# A nanobody against a MIP18 family-like domain

The target is a MIP18 family-like domain-containing protein. The nanobody covers a surface made of a histidine-proline-alanine loop, a helical patch of glutamine, isoleucine and tyrosine, and another helical stretch bearing glutamate and tryptophan.

Target sequence: MIEELSEENVRKILSVVKHPAIDRSLLDLGILKKITVEESRVIITLALPFSGIPKQIEDYLAHSVREPIKNLGYEVEVKTTVMNQEELQKFLAMEKEAWGI

Starting nanobody: EVQLVESGGRLVRTGGSLRLSCAASGFTFGIGYMGWFRQAPGKEREVVAAIGSNGGFTWHADSVKGRFTISRDNAKNTVYLQMNSLKPEDTAVYYCAAARYYSDDEEGWDYWGQGTQVTVSS

Predicted starting complex, target first:
């Protein structure tokens, strides 16, 4: 339905993608950090709370954001980085909230 | 207190099927990961499958991919391992485990069941 993809539209599409072990979206957790839309290509940057996240988890996260956009016919590049202290503190607070602690 | 109780292990013929169950109590089932490990005689314990709390993440080791399927029923606080096309090399004690964070290594898992024996005969 979207004839031309925008960063706003990508964010909306990805807003429902949830973390595999936390009942919160990747967007709310701050893992979905940056979206850049180029002519036929979307670059998605994921901010991970720790370095050394198991590859199985990293691959799952990348797949979960890549596939919805790839299915619209765009090339997708997923980059990863590590959260800074402010991002990490927000993530940890959200995680604690989801656990009901 | 957290308890994990496995059941369903038994003797089965090569090519057969078996479903293991792991009943969990004492923690909120909606957070973290649960998984199945196995340990064959003389070998180190290895992860065979894992599932995230929301059920969207599942992972299976290459040695069992396509044959084993992990699943969960949150209403019953139970995780399952459906094992199809069983082979003699699948013979092991199977352990249910739970963790806040996923790990390939048993050291990263916080809670363990007592284990259930699966024996696959030729």
């Amino acid at each position: 339905m979207i004839e031309e993809l925008s960063e706003e539209n990508v964010r909306k599409i990805l807003s429902v993608v949830k973390h595999p072990a936390i009942d919160r979206s990747l967007l709310d957790l701050g893992i979905l950090k940056k979206i850049t839309v180029e002519e036929s290509r979307v670059i998605i940057t994921l901010a991970l709370p720790f370095s050394g996240i198991p590859k199985q988890i990293e691959d799952y996260l990348a797949h979960s954001v890549r596939e919805p956009i790839k299915n619209l016919g765009y090339e997708v590049e997923v980059k990863t980085t590590v959260m800074n202290q402010e991002e990490l503190q927000k993530f940890l607070a959200m995680e604690k909230e989801a656990w009901g602690i | 207190e957290v308890q994990l109780v496995e059941s369903g292990g038994r003797l089965v013929r090569t090519g057969g099927s078996l479903r293991l169950s792991c009943a969990a109590s004492g923690f909120t089932f909606g957070i973290g990961y649960m998984g199945w490990f196995r340990q064959a005689p003389g070998k180190e314990r290895e992860v065979v499958a894992a599932i995230g709390s929301n059920g969207g993440f599942t992972w299976h080791a290459d040695s069992v991919k396509g044959r084993f399927t992990i699943s969960r029923d949150n209403a019953k606080n139970t995780v399952y391992l459906q094992m199809n096309s069983l082979k003699p090399e699948d013979t092991a004690v199977y352990y249910c485990a739970a963790a806040r964070y996923y790990s390939d290594d048993e050291e990263g898992w916080d809670y363990w069941g007592q284990g259930t024996q699966v024996t696959v005969s030729s």

All structures and binding outcomes here are computed, not measured. Numbering runs sequentially along each chain rather than by an antibody scheme, and residues belong to the binder unless marked as the target's. Each trial alters the best design so far, the incumbent, and is compared with it.

## The CDR2 loop

Q: What does F57→M do in CDR2?

A: Predicted binding is sharply reduced. F57 rests against target P20, Q56, I57 and Y60, whereas the methionine variant has no reliable placement. A flexible chain may be unable to bridge loop and helix as the flat ring does.

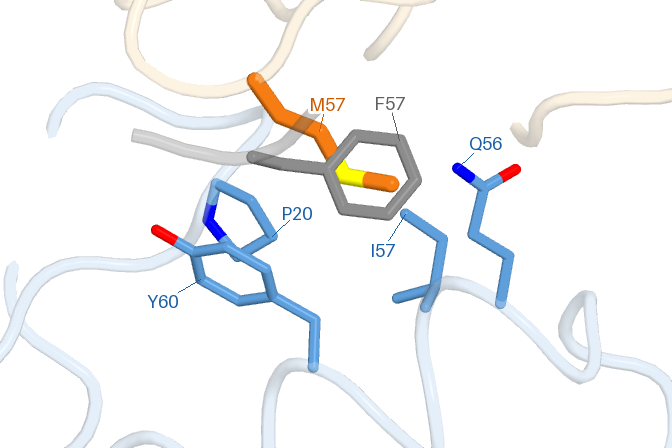
F57→M beside target P20, Q56, I57 and Y60, with the old side chain gray, the new one orange and target residues blue. Each close-up shows one of several predicted models, with close polar atoms joined by dashes; the text goes by what most predictions agree on, which may be fewer bonds.

Q: How does G56→P, one position earlier, fare?

A: Predicted binding is essentially unchanged, so glycine stays. Proline turns a glancing contact with target Y60 into packing. N54 gains a hydrogen bond to the backbone of target I22 while S53 stops packing against target A21, so gains and losses may cancel.

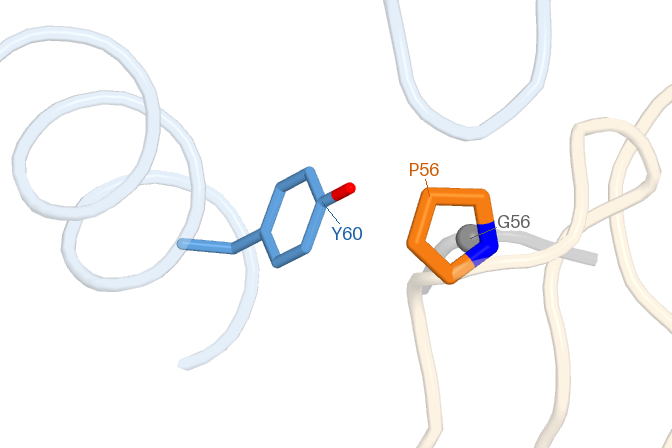
G56→P beside target Y60.

## The CDR3 aromatics

Q: What happens with Y102→F?

A: Predicted affinity increases, and F102 joins the incumbent. Removing the hydroxyl costs a hydrogen bond to target Q56, but the ring still lies against target P54, Q56 and I57. This largely nonpolar patch seems to prefer a plain ring.

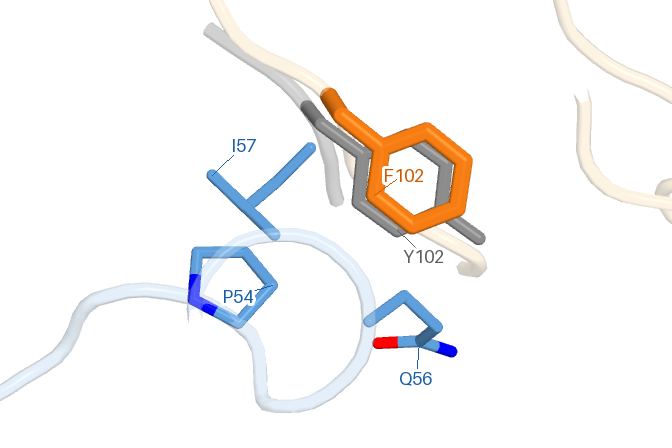
Y102→F with target P54, Q56 and I57.

Q: And Y101→V next door?

A: The calculation disfavors it. In the incumbent, Y101 hydrogen-bonds to target E95 and leans on target W99, while the short, nonpolar valine keeps no stable contact. S53 also loses a backbone hydrogen bond with target P20. New F29 contacts with target W99 and I101 apparently do not compensate.

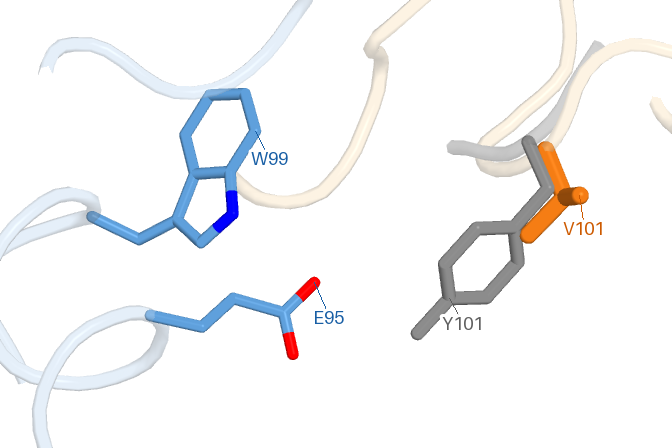
Y101→V with target E95 and W99.

## CDR2 and CDR1

Q: What follows from G52→S in CDR2?

A: It is predicted to strengthen binding and is carried forward. Glycine only grazes target P20, whereas serine packs against it and hydrogen-bonds to its backbone, plausibly filling a small polar gap. Elsewhere, R100 gains a salt bridge with target E95, and S53 loses its backbone bond with target P20.

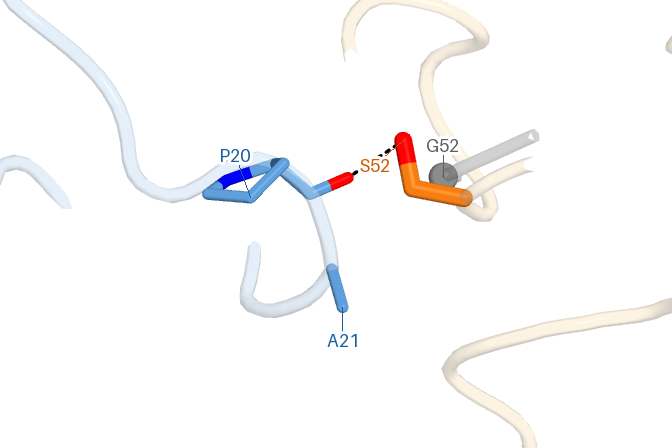
G52→S beside target P20 and A21.

Q: How does the model treat G30→E in CDR1?

A: Predicted affinity decreases. Glycine brushes target W99, and glutamate instead reaches target I101. The contacts do not explain the loss, though a charge beside a nonpolar side chain, or reduced backbone freedom, could be costly.

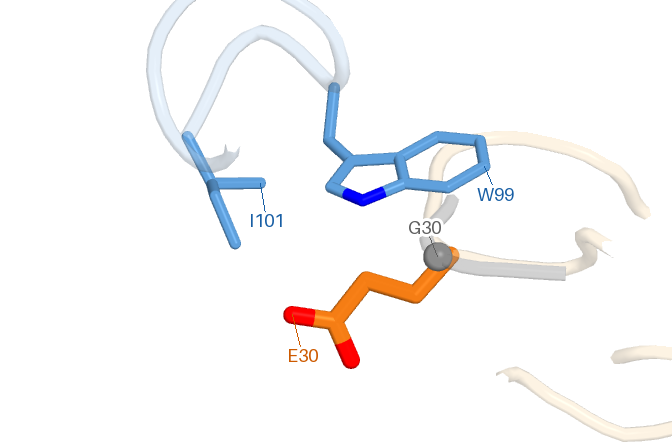
G30→E near target W99 and I101.

Q: What about N54→F in CDR2?

A: This variant is less likely to bind, by the model. Phenylalanine keeps the backbone hydrogen bond with target P20 but shifts its packing from that proline to target A21, I22 and D23. Hydrogen bonds from N54 to the target H19 backbone and from S53 to the target A21 backbone disappear, suggesting that this loop needs polar partners.

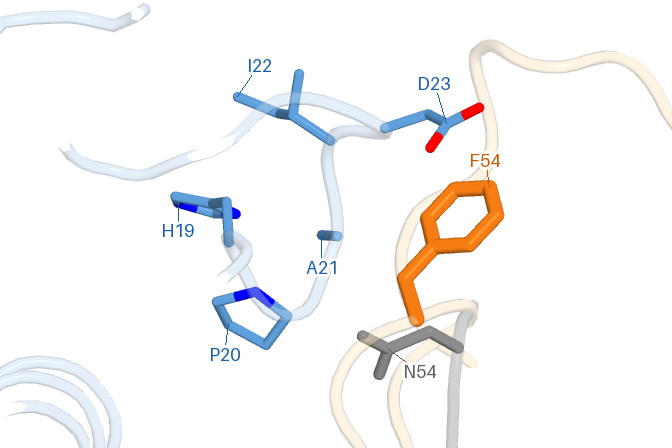
N54→F along target residues H19 to D23.

Q: What do S52→V + F57→E do together in CDR2?

A: The pair is strongly disfavored by the calculation, which finds no dependable binding arrangement. Valine lacks the hydroxyl that bonds to target P20, and glutamate brings charge where the ring meets target P20, Q56, I57 and Y60. Either could be responsible.

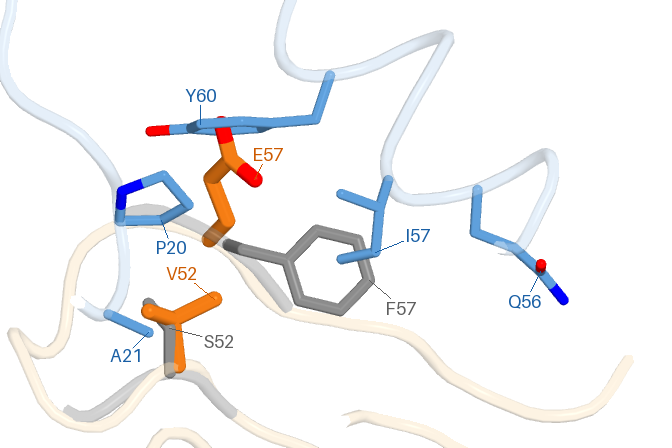
S52→V + F57→E laid onto the incumbent's pose, with target P20, A21, Q56, I57 and Y60.

Q: What is the effect of G32→L in CDR1?

A: It is predicted to weaken binding greatly. Glycine scarcely meets target A21, while leucine presses against target A21 and W99. N54 changes how it bonds to target P20, G56 gains a hydrogen bond to target Y60, and Y101 loses its bond to target E95. The added bulk may shift the whole fit.

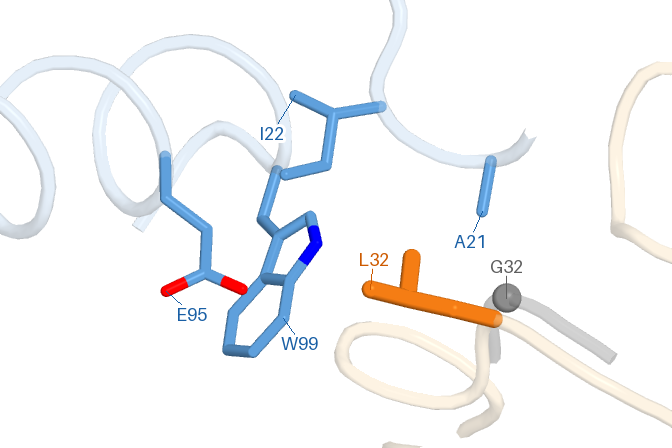
G32→L with target A21, I22, E95 and W99.

## Across the three binding loops

Q: How does G56→D + D104→N, spanning CDR2 and CDR3, turn out?

A: Predicted binding is improved, and both substitutions enter the incumbent. D56, like glycine, hardly touches target Y60. N104 hydrogen-bonds to target Q56, which D104 only skims in the preceding incumbent, while N54 loses its bond to the target H19 backbone. The neutral amide may suit glutamine better, but neither substitution is tested alone.

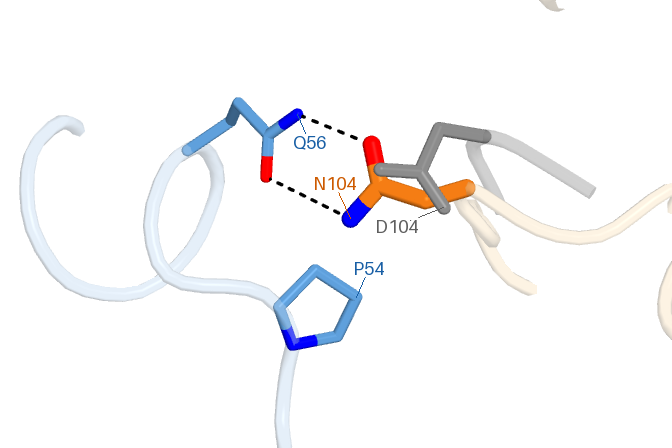
D104→N beside target P54 and Q56.

Q: What comes of I31→S in CDR1?

A: Predicted binding is reduced. Serine packs against target W99, which isoleucine only brushes. G32 gains a backbone hydrogen bond with target A21, and S53 switches its bond from the backbone of target A21 to that of target P20. These contacts offer no clear explanation.

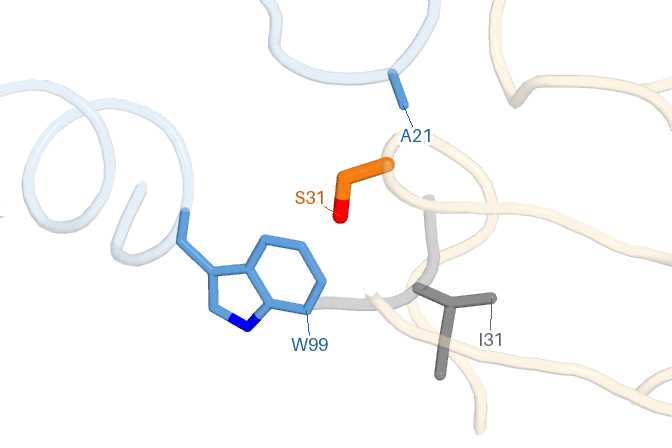
I31→S near target A21 and W99, with the old binder laid onto the new pose.

Q: And F57→Y + N104→T, in CDR2 and CDR3?

A: Predicted affinity decreases steeply. Tyrosine retains contact with target P20, I57 and Y60 but not target Q56, and threonine loses the hydrogen bond to that same glutamine. Loosening both holds on it may explain the drop, though their shares cannot be separated.

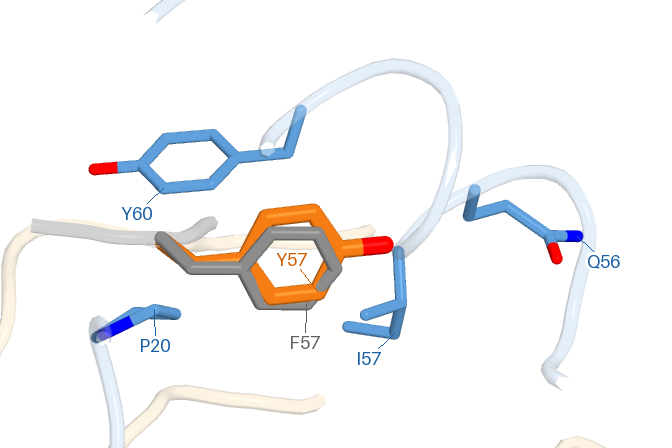
F57→Y with target P20, Q56, I57 and Y60.

Q: What happens with Y33→N + S53→L, in CDR1 and CDR2?

A: By the model, the variant is far less likely to bind, and it cannot be placed with confidence. The substitutions remove a ring resting on target A21 and I57 and a hydroxyl bonded to the target A21 backbone. Either loss could matter, as could leucine's bulk.

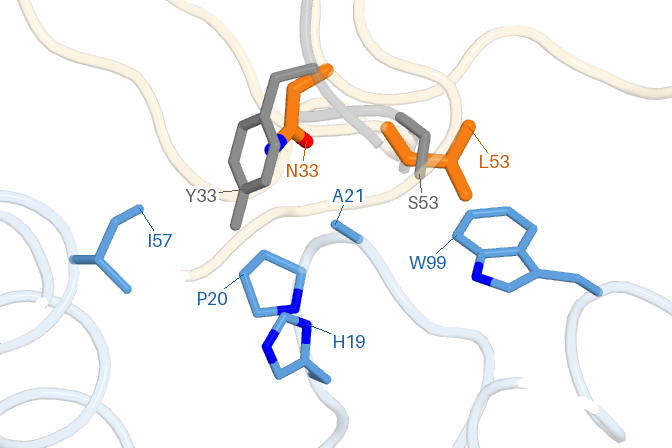
Y33→N + S53→L laid onto the incumbent's pose, with target H19, P20, A21, I57 and W99.

Q: How does F102→L fare in CDR3?

A: The calculation strongly disfavors it. Leucine meets the same target residues, P54, Q56 and I57, and S53 gains a hydrogen bond to the target P20 backbone, so the contacts leave the result unexplained. A flat ring may fit this patch more closely than a branched chain.

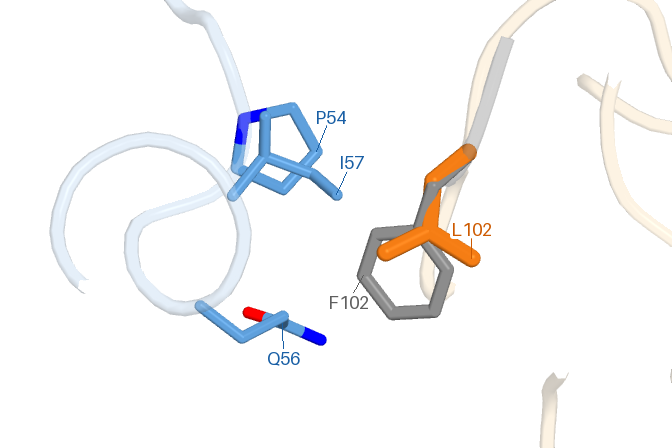
F102→L against target P54, Q56 and I57.

Q: What does S52→R do in CDR2?

A: It is predicted to weaken binding severely, and no credible complex emerges. Serine tucks against target P20 and bonds to its backbone, in a space probably too tight for a long, charged arginine.

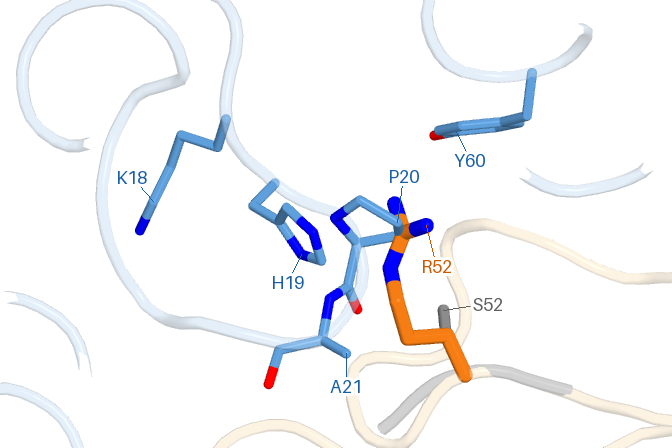
S52→R laid onto the incumbent's pose, with target K18, H19, P20, A21 and Y60.

Q: What results from G30→L + N104→S, in CDR1 and CDR3?

A: Predicted affinity decreases. Where glycine only grazes target W99, leucine contacts target E95, W99 and I101. However, serine loses the hydrogen bond to target Q56, perhaps because it is too short, and Y101 stops packing against target E95. The trial does not isolate either substitution.

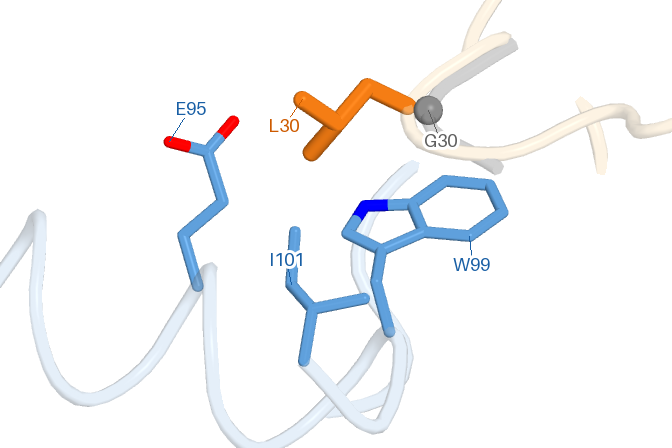
G30→L with target E95, W99 and I101.

## The whole interface

The best design overall carries G52→S + G56→D + Y102→F + D104→N. Its predicted binding is much improved over the start, and its interface is modelled with confidence.

Final nanobody: EVQLVESGGRLVRTGGSLRLSCAASGFTFGIGYMGWFRQAPGKEREVVAAISSNGDFTWHADSVKGRFTISRDNAKNTVYLQMNSLKPEDTAVYYCAAARYFSNDEEGWDYWGQGTQVTVSS

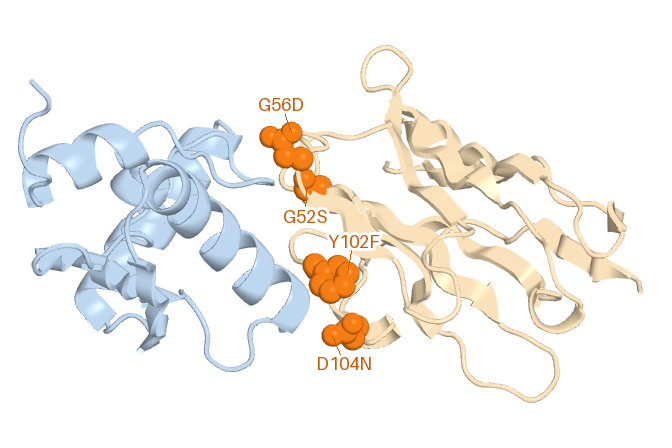
The final complex, with the target pale blue, the binder pale orange and side chains that differ from the start as orange spheres.

The predictions favor aromatic rings around target Q56 and I57. F57 bridges that helix and target P20, F102 extends the coverage to target P54, and Y33 and W59 add packing, though neither is tested alone. N104 supplies a hydrogen bond to target Q56, with support only from paired substitutions.

Along the backbone of target P20 and A21, the model prefers compact polar residues: S52, S53 and N54. At target E95, it favors tyrosine over valine at position 101, alongside a salt bridge from R100.

The predictions argue against giving up the rings at binder positions 57, 101 and 102, adding bulk at 32, 52 or 54, and placing glutamate at 30 or serine at 31. Extra contact with target W99 or I101 does not by itself raise predicted affinity.